Designing a minibinder against an archaeal winged helix-turn-helix protein

An arginine projects from a helix at this binding site, offering a positive charge, hydrogen-bond donors and a long carbon stem. It belongs to the target, an ArnR1-like winged helix-turn-helix domain-containing protein from Archaea. Every structure and binding effect described here is a computer prediction, not a measurement.

The target sequence is: MSDIGIVLSNPLRAKIFKAICEGEDPENVAKRARIPTLLLKREIDFLIEKGIIELSDNRYVPTEKGRKIYESIEW

The starting minibinder, 83 residues long, is: PLSEEEFFKKMDEIMKEVQKERPKDFAEAFLNALFDETDINLFTFKQMDLLNELEDELSKASEKERRKVARKYLKKLFFDENQ

Predicted structure:
Amino acid sequence: MSDIGIVLSNPLRAKIFKAICEGEDPENVAKRARIPTLLLKREIDFLIEKGIIELSDNRYVPTEKGRKIYESIEW
Amino acid sequence: PLSEEEFFKKMDEIMKEVQKERPKDFAEAFLNALFDETDINLFTFKQMDLLNELEDELSKASEKERRKVARKYLKKLFFDENQ
């Protein structure tokens, strides 16, 4: 499955990823969408494992790969 | 697709395994196993609220009450028409 497909195939993952790319704290998105904390953690860990986001200065930010994915999606 | 009986038989087996392997972290371990077994990406806000309640109630439940708590919420999540 392509990197874009990995993000878009899961609506919750897409929402979390979009928020991270736009500089929003993913915990705020999880509160708005009522996403359980455990599920948020699972999706963040998955995005890190795939090299799409990273933890930098205690913030989740997109990697270069993540930025390319974000720019390729028509939100 | 699993019938309600087959689904709960599988959930009972998962609960037994989680209780054996991670009894101190039962709620977290069971929910992770549930997420592995189900496609939650289509869940509504109401279903997400039920998942949050399930996690909270399982964290508070004694070993004797875990099966009853889990079955209550799983029925609402997957087999209740008025979700």
């Amino acid at each position: 499955m392509s990197d874009i497909g990995i993000v878009l195939s899961n609506p919750l993952r897409a929402k979390i990823f979009k928020a991270i790319c736009e500089g929003e704290d993913p915990e705020n998105v999880a509160k708005r969408a009522r996403i359980p904390t455990l599920l948020l953690k699972r999706e963040i860990d998955f995005l890190i494992e795939k090299g799409i986001i990273e933890l930098s200065d205690n913030r989740y930010v997109p990697t270069e790969k993540g930025r390319k994915i974000y720019e390729s999606i028509e939100w | 697709p699993l019938s309600e009986e087959e689904f709960f038989k599988k959930m009972d087996e998962i609960m037994k395994e989680v209780q054996k392997e991670r009894p101190k972290d039962f709620a977290e371990a069971f929910l992770n196993a549930l997420f592995d077994e189900t496609d939650i990406n289509l869940f509504t806000f109401k279903q997400m609220d039920l998942l949050n309640e399930l996690e909270d109630e399982l964290s508070k439940a004694s070993e004797k009450e875990r099966r009853k708590v889990a079955r209550k919420y799983l029925k609402k999540l997957f087999f209740d028409e008025n979700q």

That arginine is Arg42. In the starting model, the binder's second helix meets it along with target Leu38 and Leu39. The following loop reaches target Asn10 and Pro11, and the third helix lies along the target stretch from Ala33 to Pro36. Each design is compared with the parent sequence, meaning the best one so far.

What happens when N41Y in the binder's loop is combined with M48V in its third helix? The pair is computed to be strongly unfavorable and is dropped. In the parent sequence, Asn41 rests against target Asn10 and Pro11, while Met48 reaches target Leu12, Arg34 and Leu39. The mutant cannot be placed reliably on the target, so its contacts are unknown, and neither mutation can be blamed alone.

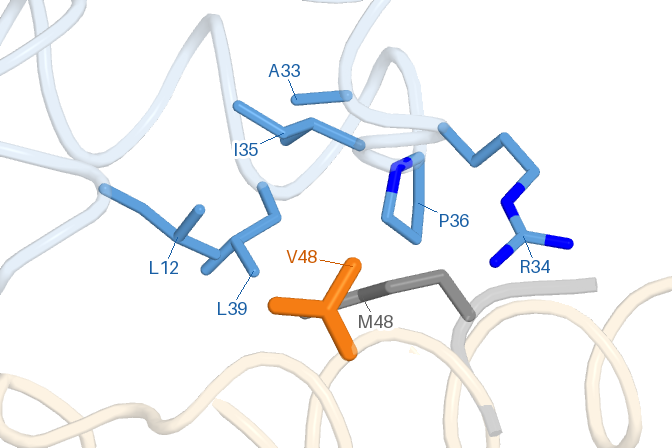
M48V is shown with the old side chain in gray, the new one in orange, and target Leu12, Ala33, Arg34, Ile35, Pro36 and Leu39 in blue. Each close-up shows one of several predicted models, with close polar atoms joined by dashes; a bond that most other predictions lack is treated as absent in the text.

How does the binder's loop respond to L42N? This mutation is computed to be favorable and enters the parent sequence. The leucine has no lasting target contact, whereas the asparagine just brushes target Pro11, and neighboring binder Asn41 gains a hydrogen bond to target Asn10. The benefit may be indirect, with the polar residue helping the loop position its neighbor.

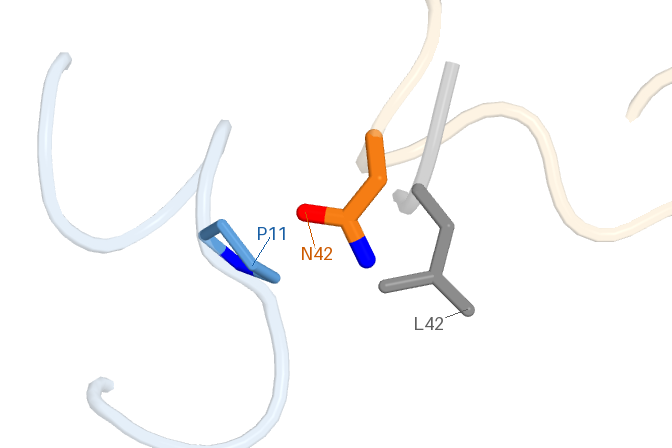
L42N is shown beside target Pro11.

What about the opposite exchange one position earlier, N41L? The result is computed to be unfavorable, so binder Asn41 stays. Leucine still lies against target Asn10 and Pro11, but the hydrogen bond to Asn10 disappears. The side chains are similar in size, which suggests that the amide's polarity is what counts.

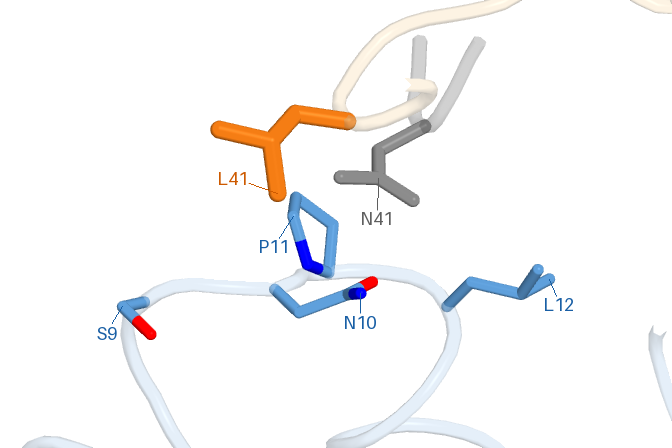
N41L is shown with target Ser9, Asn10, Pro11 and Leu12.

What does F45Q do in the binder's third helix? It is computed to be strongly favorable and is carried forward. Phenylalanine leans on target Ala33 and Arg34; glutamine keeps the Arg34 contact and forms a hydrogen bond to the backbone of Ala33. Binder Met48 also shifts from target Leu12 and Arg34 toward Pro36. An amide probably suits this spot because it can satisfy a backbone group that a phenyl ring only covers.

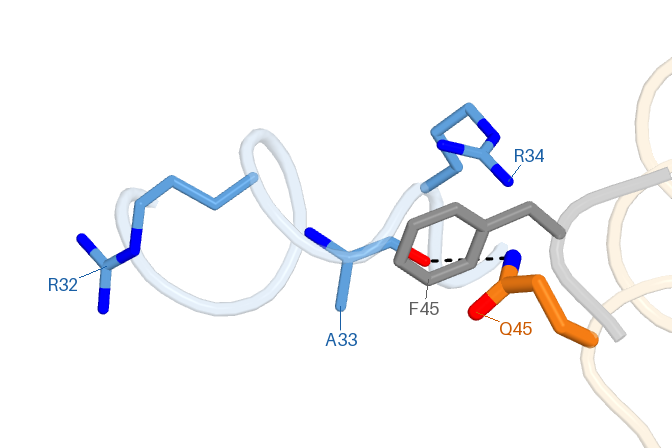
F45Q is shown with target Arg32, Ala33 and Arg34.

Does T38A, in the binder's second helix, make a difference? Its effect is computed to be about neutral, and the parent sequence is retained. Neither threonine nor alanine makes a persistent target contact, consistent with a position that contributes little to the interface.

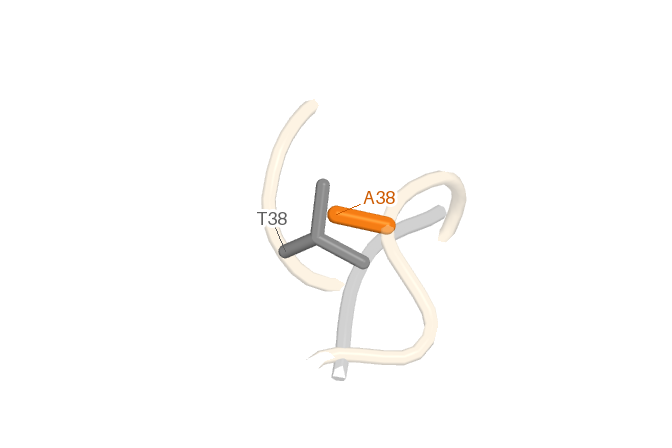
T38A is shown, with no target residue near enough to draw.

How does N32T fare in the same helix? The design is computed to be strongly unfavorable and is set aside. Binder Asn32 sits against target Leu38 and hydrogen-bonds to Arg42, while threonine only grazes them. Binder Met48 also loses contact with target Pro36. The shorter, branched threonine seems unable to put its polar group where the asparagine amide reaches.

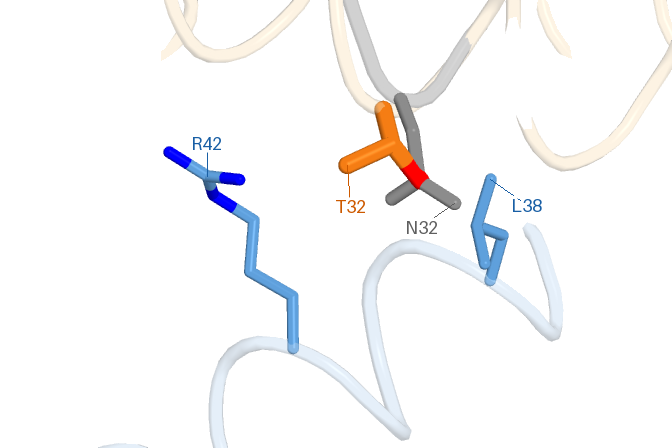
N32T is shown with target Leu38 and Arg42.

What follows from the charge reversal E63K in the binder's fourth helix? It is computed to be unfavorable and is not kept. Neither side chain engages the target steadily, although binder Met48 again loses target Pro36. The contacts do not explain how this position influences the outcome.

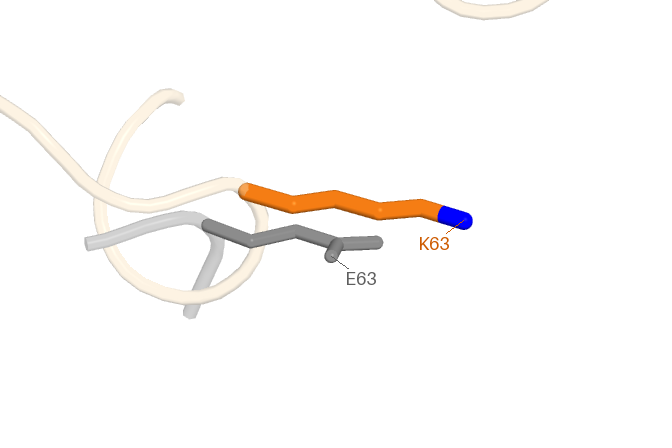
E63K is shown, with no target residue in drawing range.

What is the effect of E28M in the binder's second helix? The mutation is computed to be strongly unfavorable, so Glu28 remains. Both side chains touch target Leu38, and the only contact lost is between binder Met48 and target Pro36. That leaves the size of the penalty unexplained, though a negative charge may help beside a target helix carrying Lys41 and Arg42.

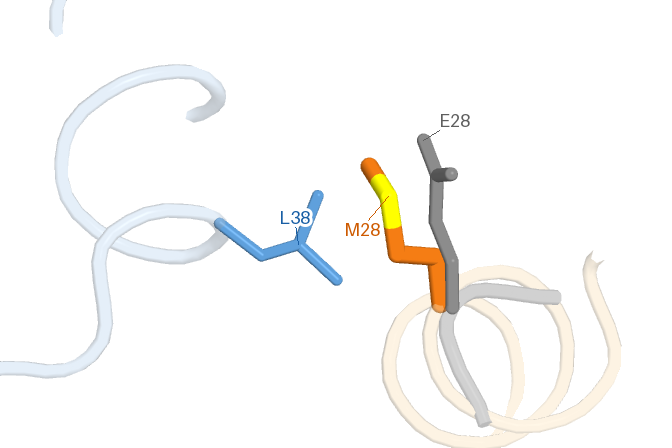
E28M is shown beside target Leu38.

How does N41L behave now that the parent sequence contains Gln45? It is again computed to be unfavorable and is discarded. Leucine stays in contact with target Asn10 but gives up the asparagine's hydrogen bond. Seeing the same loss in two backgrounds strengthens the case for a polar side chain here.

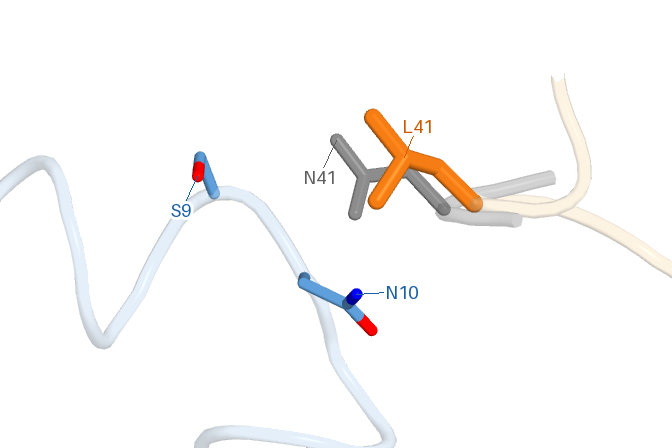
N41L is shown with target Ser9 and Asn10.

What if the binder's third helix takes both M48Q and L51M? Together they are computed to be unfavorable, leaving the parent sequence unchanged. Met48 lies against target Ile35 and Pro36, whereas glutamine meets Leu12 and Pro36. Binder position 51 touches target Pro36 with either side chain. A polar amide may be poorly suited to these nonpolar neighbors, but its effect cannot be separated from that of L51M.

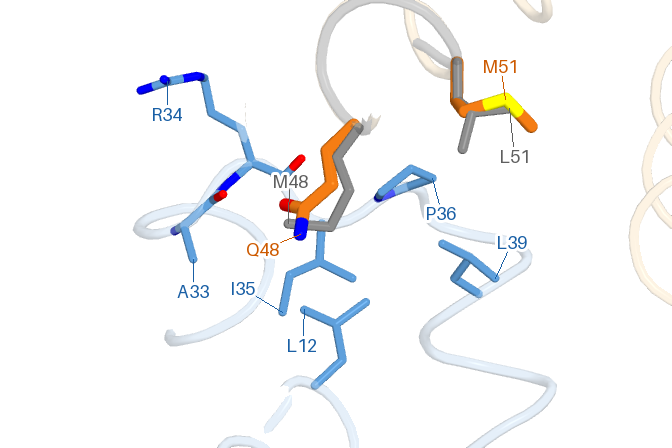
M48Q and L51M are shown with target Leu12, Ala33, Arg34, Ile35, Pro36 and Leu39.

What comes of pairing E21K in the binder's first helix with F35L in its second? The combination is computed to be favorable, and both mutations join the parent sequence. Position 21 has no stable target contact before or after. Binder Phe35 touches target Leu38, Leu39 and Arg42, while leucine keeps only Arg42. Elsewhere, binder Met48 gains target Leu12, binder Leu51 gains target Leu39, and binder Glu28 leaves target Leu38. The smaller leucine may let the third helix settle closer, though the charge reversal could also contribute.

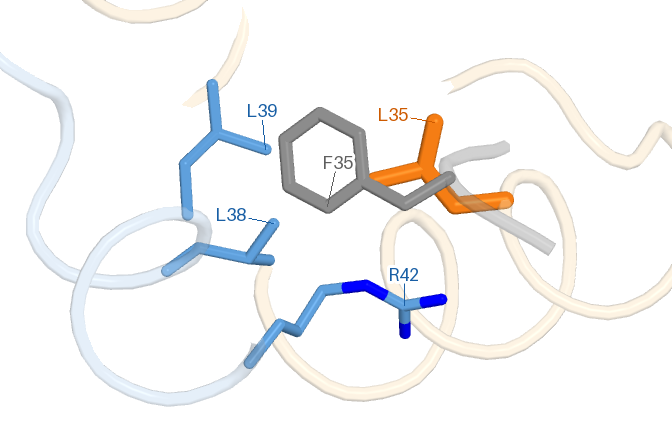
F35L is shown with target Leu38, Leu39 and Arg42.

How does the binder's second helix respond to L31F? This design is computed to be strongly unfavorable and is dropped. Leucine contacts target Leu38, and phenylalanine extends to Pro36 as well. Binder Glu28 and Ile40 gain contacts with target Leu38 and Leu39, respectively, while binder Asn32 and Phe43 lose those same partners. Binder Asn41 trades its backbone hydrogen bond to target Asn10 for one from its side chain. The ring probably crowds the interface, so its added contacts need not mean a better fit.

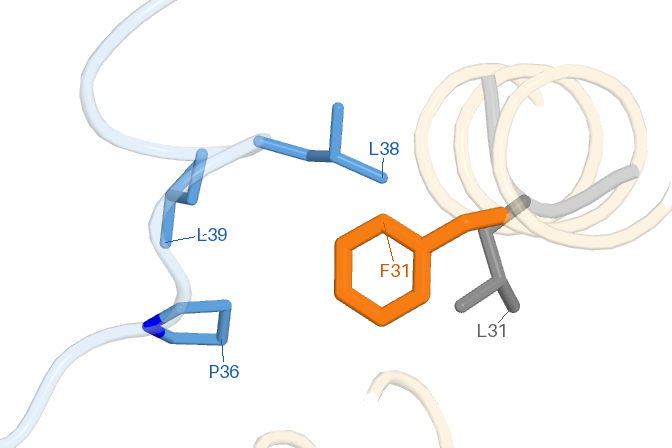
L31F is shown with target Pro36, Leu38 and Leu39.

What do K20G in the binder's first helix and A27L in its second do together? They are computed to be strongly unfavorable, and neither is kept. Position 20 has no regular target partner either way, while Leu27 reaches target Leu38 as alanine does not. Binder Ile40, Asn52 and Glu55 pick up target Leu39, Ile35 and Pro36, respectively. However, binder Asn32 and Phe43 come away from target Leu38 and Leu39, and binder Asn41 loses its backbone hydrogen bond to target Asn10. Extra bulk may displace the binder, or glycine may weaken its helix.

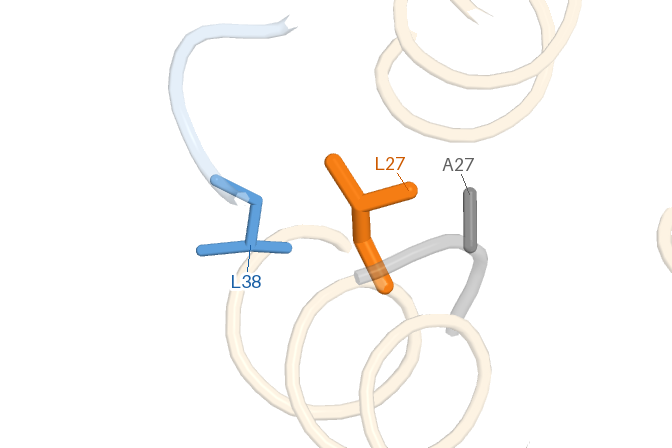
A27L is shown beside target Leu38.

What happens with M48E in the binder's third helix? The outcome is computed to be strongly unfavorable, so methionine stays. Met48 now nestles among target Leu12, Ile35, Pro36 and Leu39, of which glutamate retains only Pro36. The backbone hydrogen bond from binder Asn41 to target Asn10 also goes. Taking a carboxylate out of water is costly, and this nonpolar patch probably offers little in return.

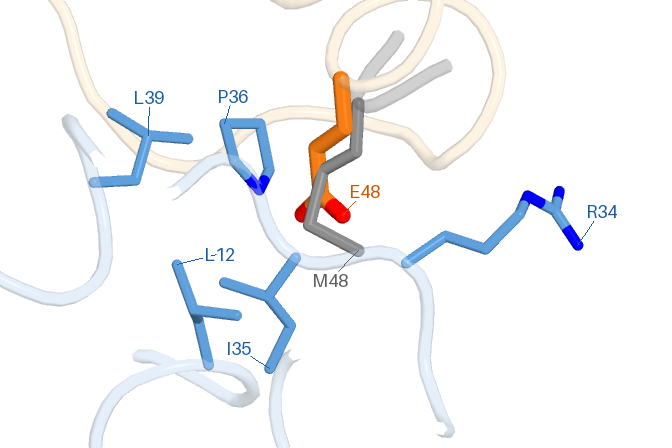
M48E is shown with target Leu12, Arg34, Ile35, Pro36 and Leu39.

How do N42W in the binder's loop and D49E in its third helix fare? The pair is computed to be strongly unfavorable and is set aside. Binder Asn42 skims target Ser9, Asn10 and Pro11, while tryptophan rests on Pro11. Binder Asp49 forms a salt bridge with target Arg34, but glutamate holds no steady contact. Binder Gln45 also stops leaning on that arginine, Asn52 loses its hydrogen bond to the arginine's backbone, and Leu51 leaves target Pro36. The longer acid may have unsuitable geometry, although the bulky tryptophan could equally be shifting the helix.

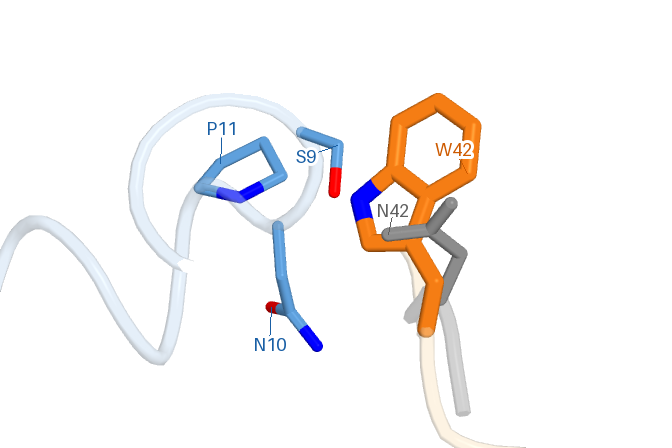
N42W is shown with target Ser9, Asn10 and Pro11.

What results from E57K in the binder's third helix alongside E63K in its fourth? The design is computed to be roughly neutral, and the parent sequence stands. Neither position has a lasting target contact before or after, though binder Asn41 loses its backbone hydrogen bond to target Asn10. E63K alone is unfavorable in an earlier parent sequence, but the backgrounds differ, so this does not show that E57K compensates.

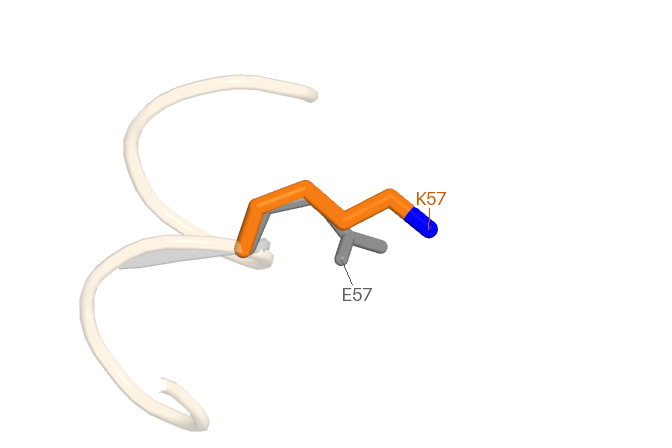
E57K is shown, with no target residue close enough to draw.

The best design overall carries E21K, F35L, L42N and F45Q. It is computed to be strongly favorable relative to the start, and its interface is predicted with confidence.

Its sequence is: PLSEEEFFKKMDEIMKEVQKKRPKDFAEAFLNALLDETDINNFTQKQMDLLNELEDELSKASEKERRKVARKYLKKLFFDENQ

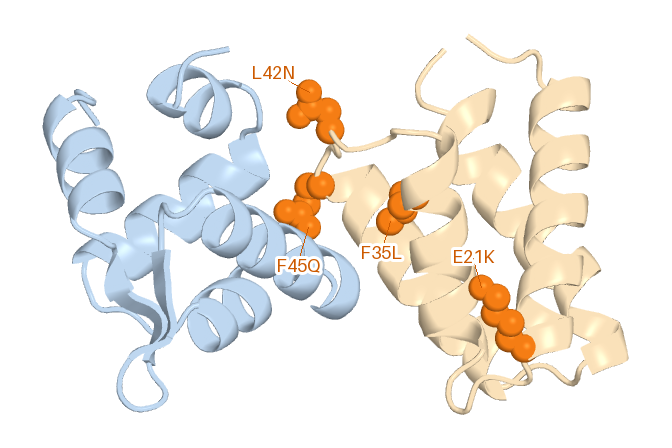
The whole final complex is shown with the target in pale blue, the binder in pale orange, and the side chains that differ from the start as orange spheres.

The predictions favor a binder with a nonpolar center and well-placed polar groups around it. At the center, binder Met48 covers target Leu12, Ile35, Pro36 and Leu39, supported by binder Leu51 and Phe43. Binder Leu31 supplies a moderately sized partner for target Leu38. Binder Leu35 lies against target Arg42, though its benefit is seen only together with Lys21.

Around that center, the final model pairs binder Glu28, Asp36 and Asp49 in salt bridges with target Lys41, Arg42 and Arg34, respectively. Binder Asn32 hydrogen-bonds to target Arg42, and binder Gln45 and Asn52 to the target backbone at Ala33 and Arg34. Asparagine is preferred to leucine at binder positions 41 and 42, near target Asn10 and Pro11. The roles of binder Asp36, Phe43 and Asn52 rest on modelled contacts alone.

On the binder, the predictions argue against an acid at position 48, an aromatic ring at 31, a shorter threonine at 32, and nonpolar replacements for Glu28, Asn41 or Gln45. They favor side chains whose reach and polarity match the target over ones that simply add bulk.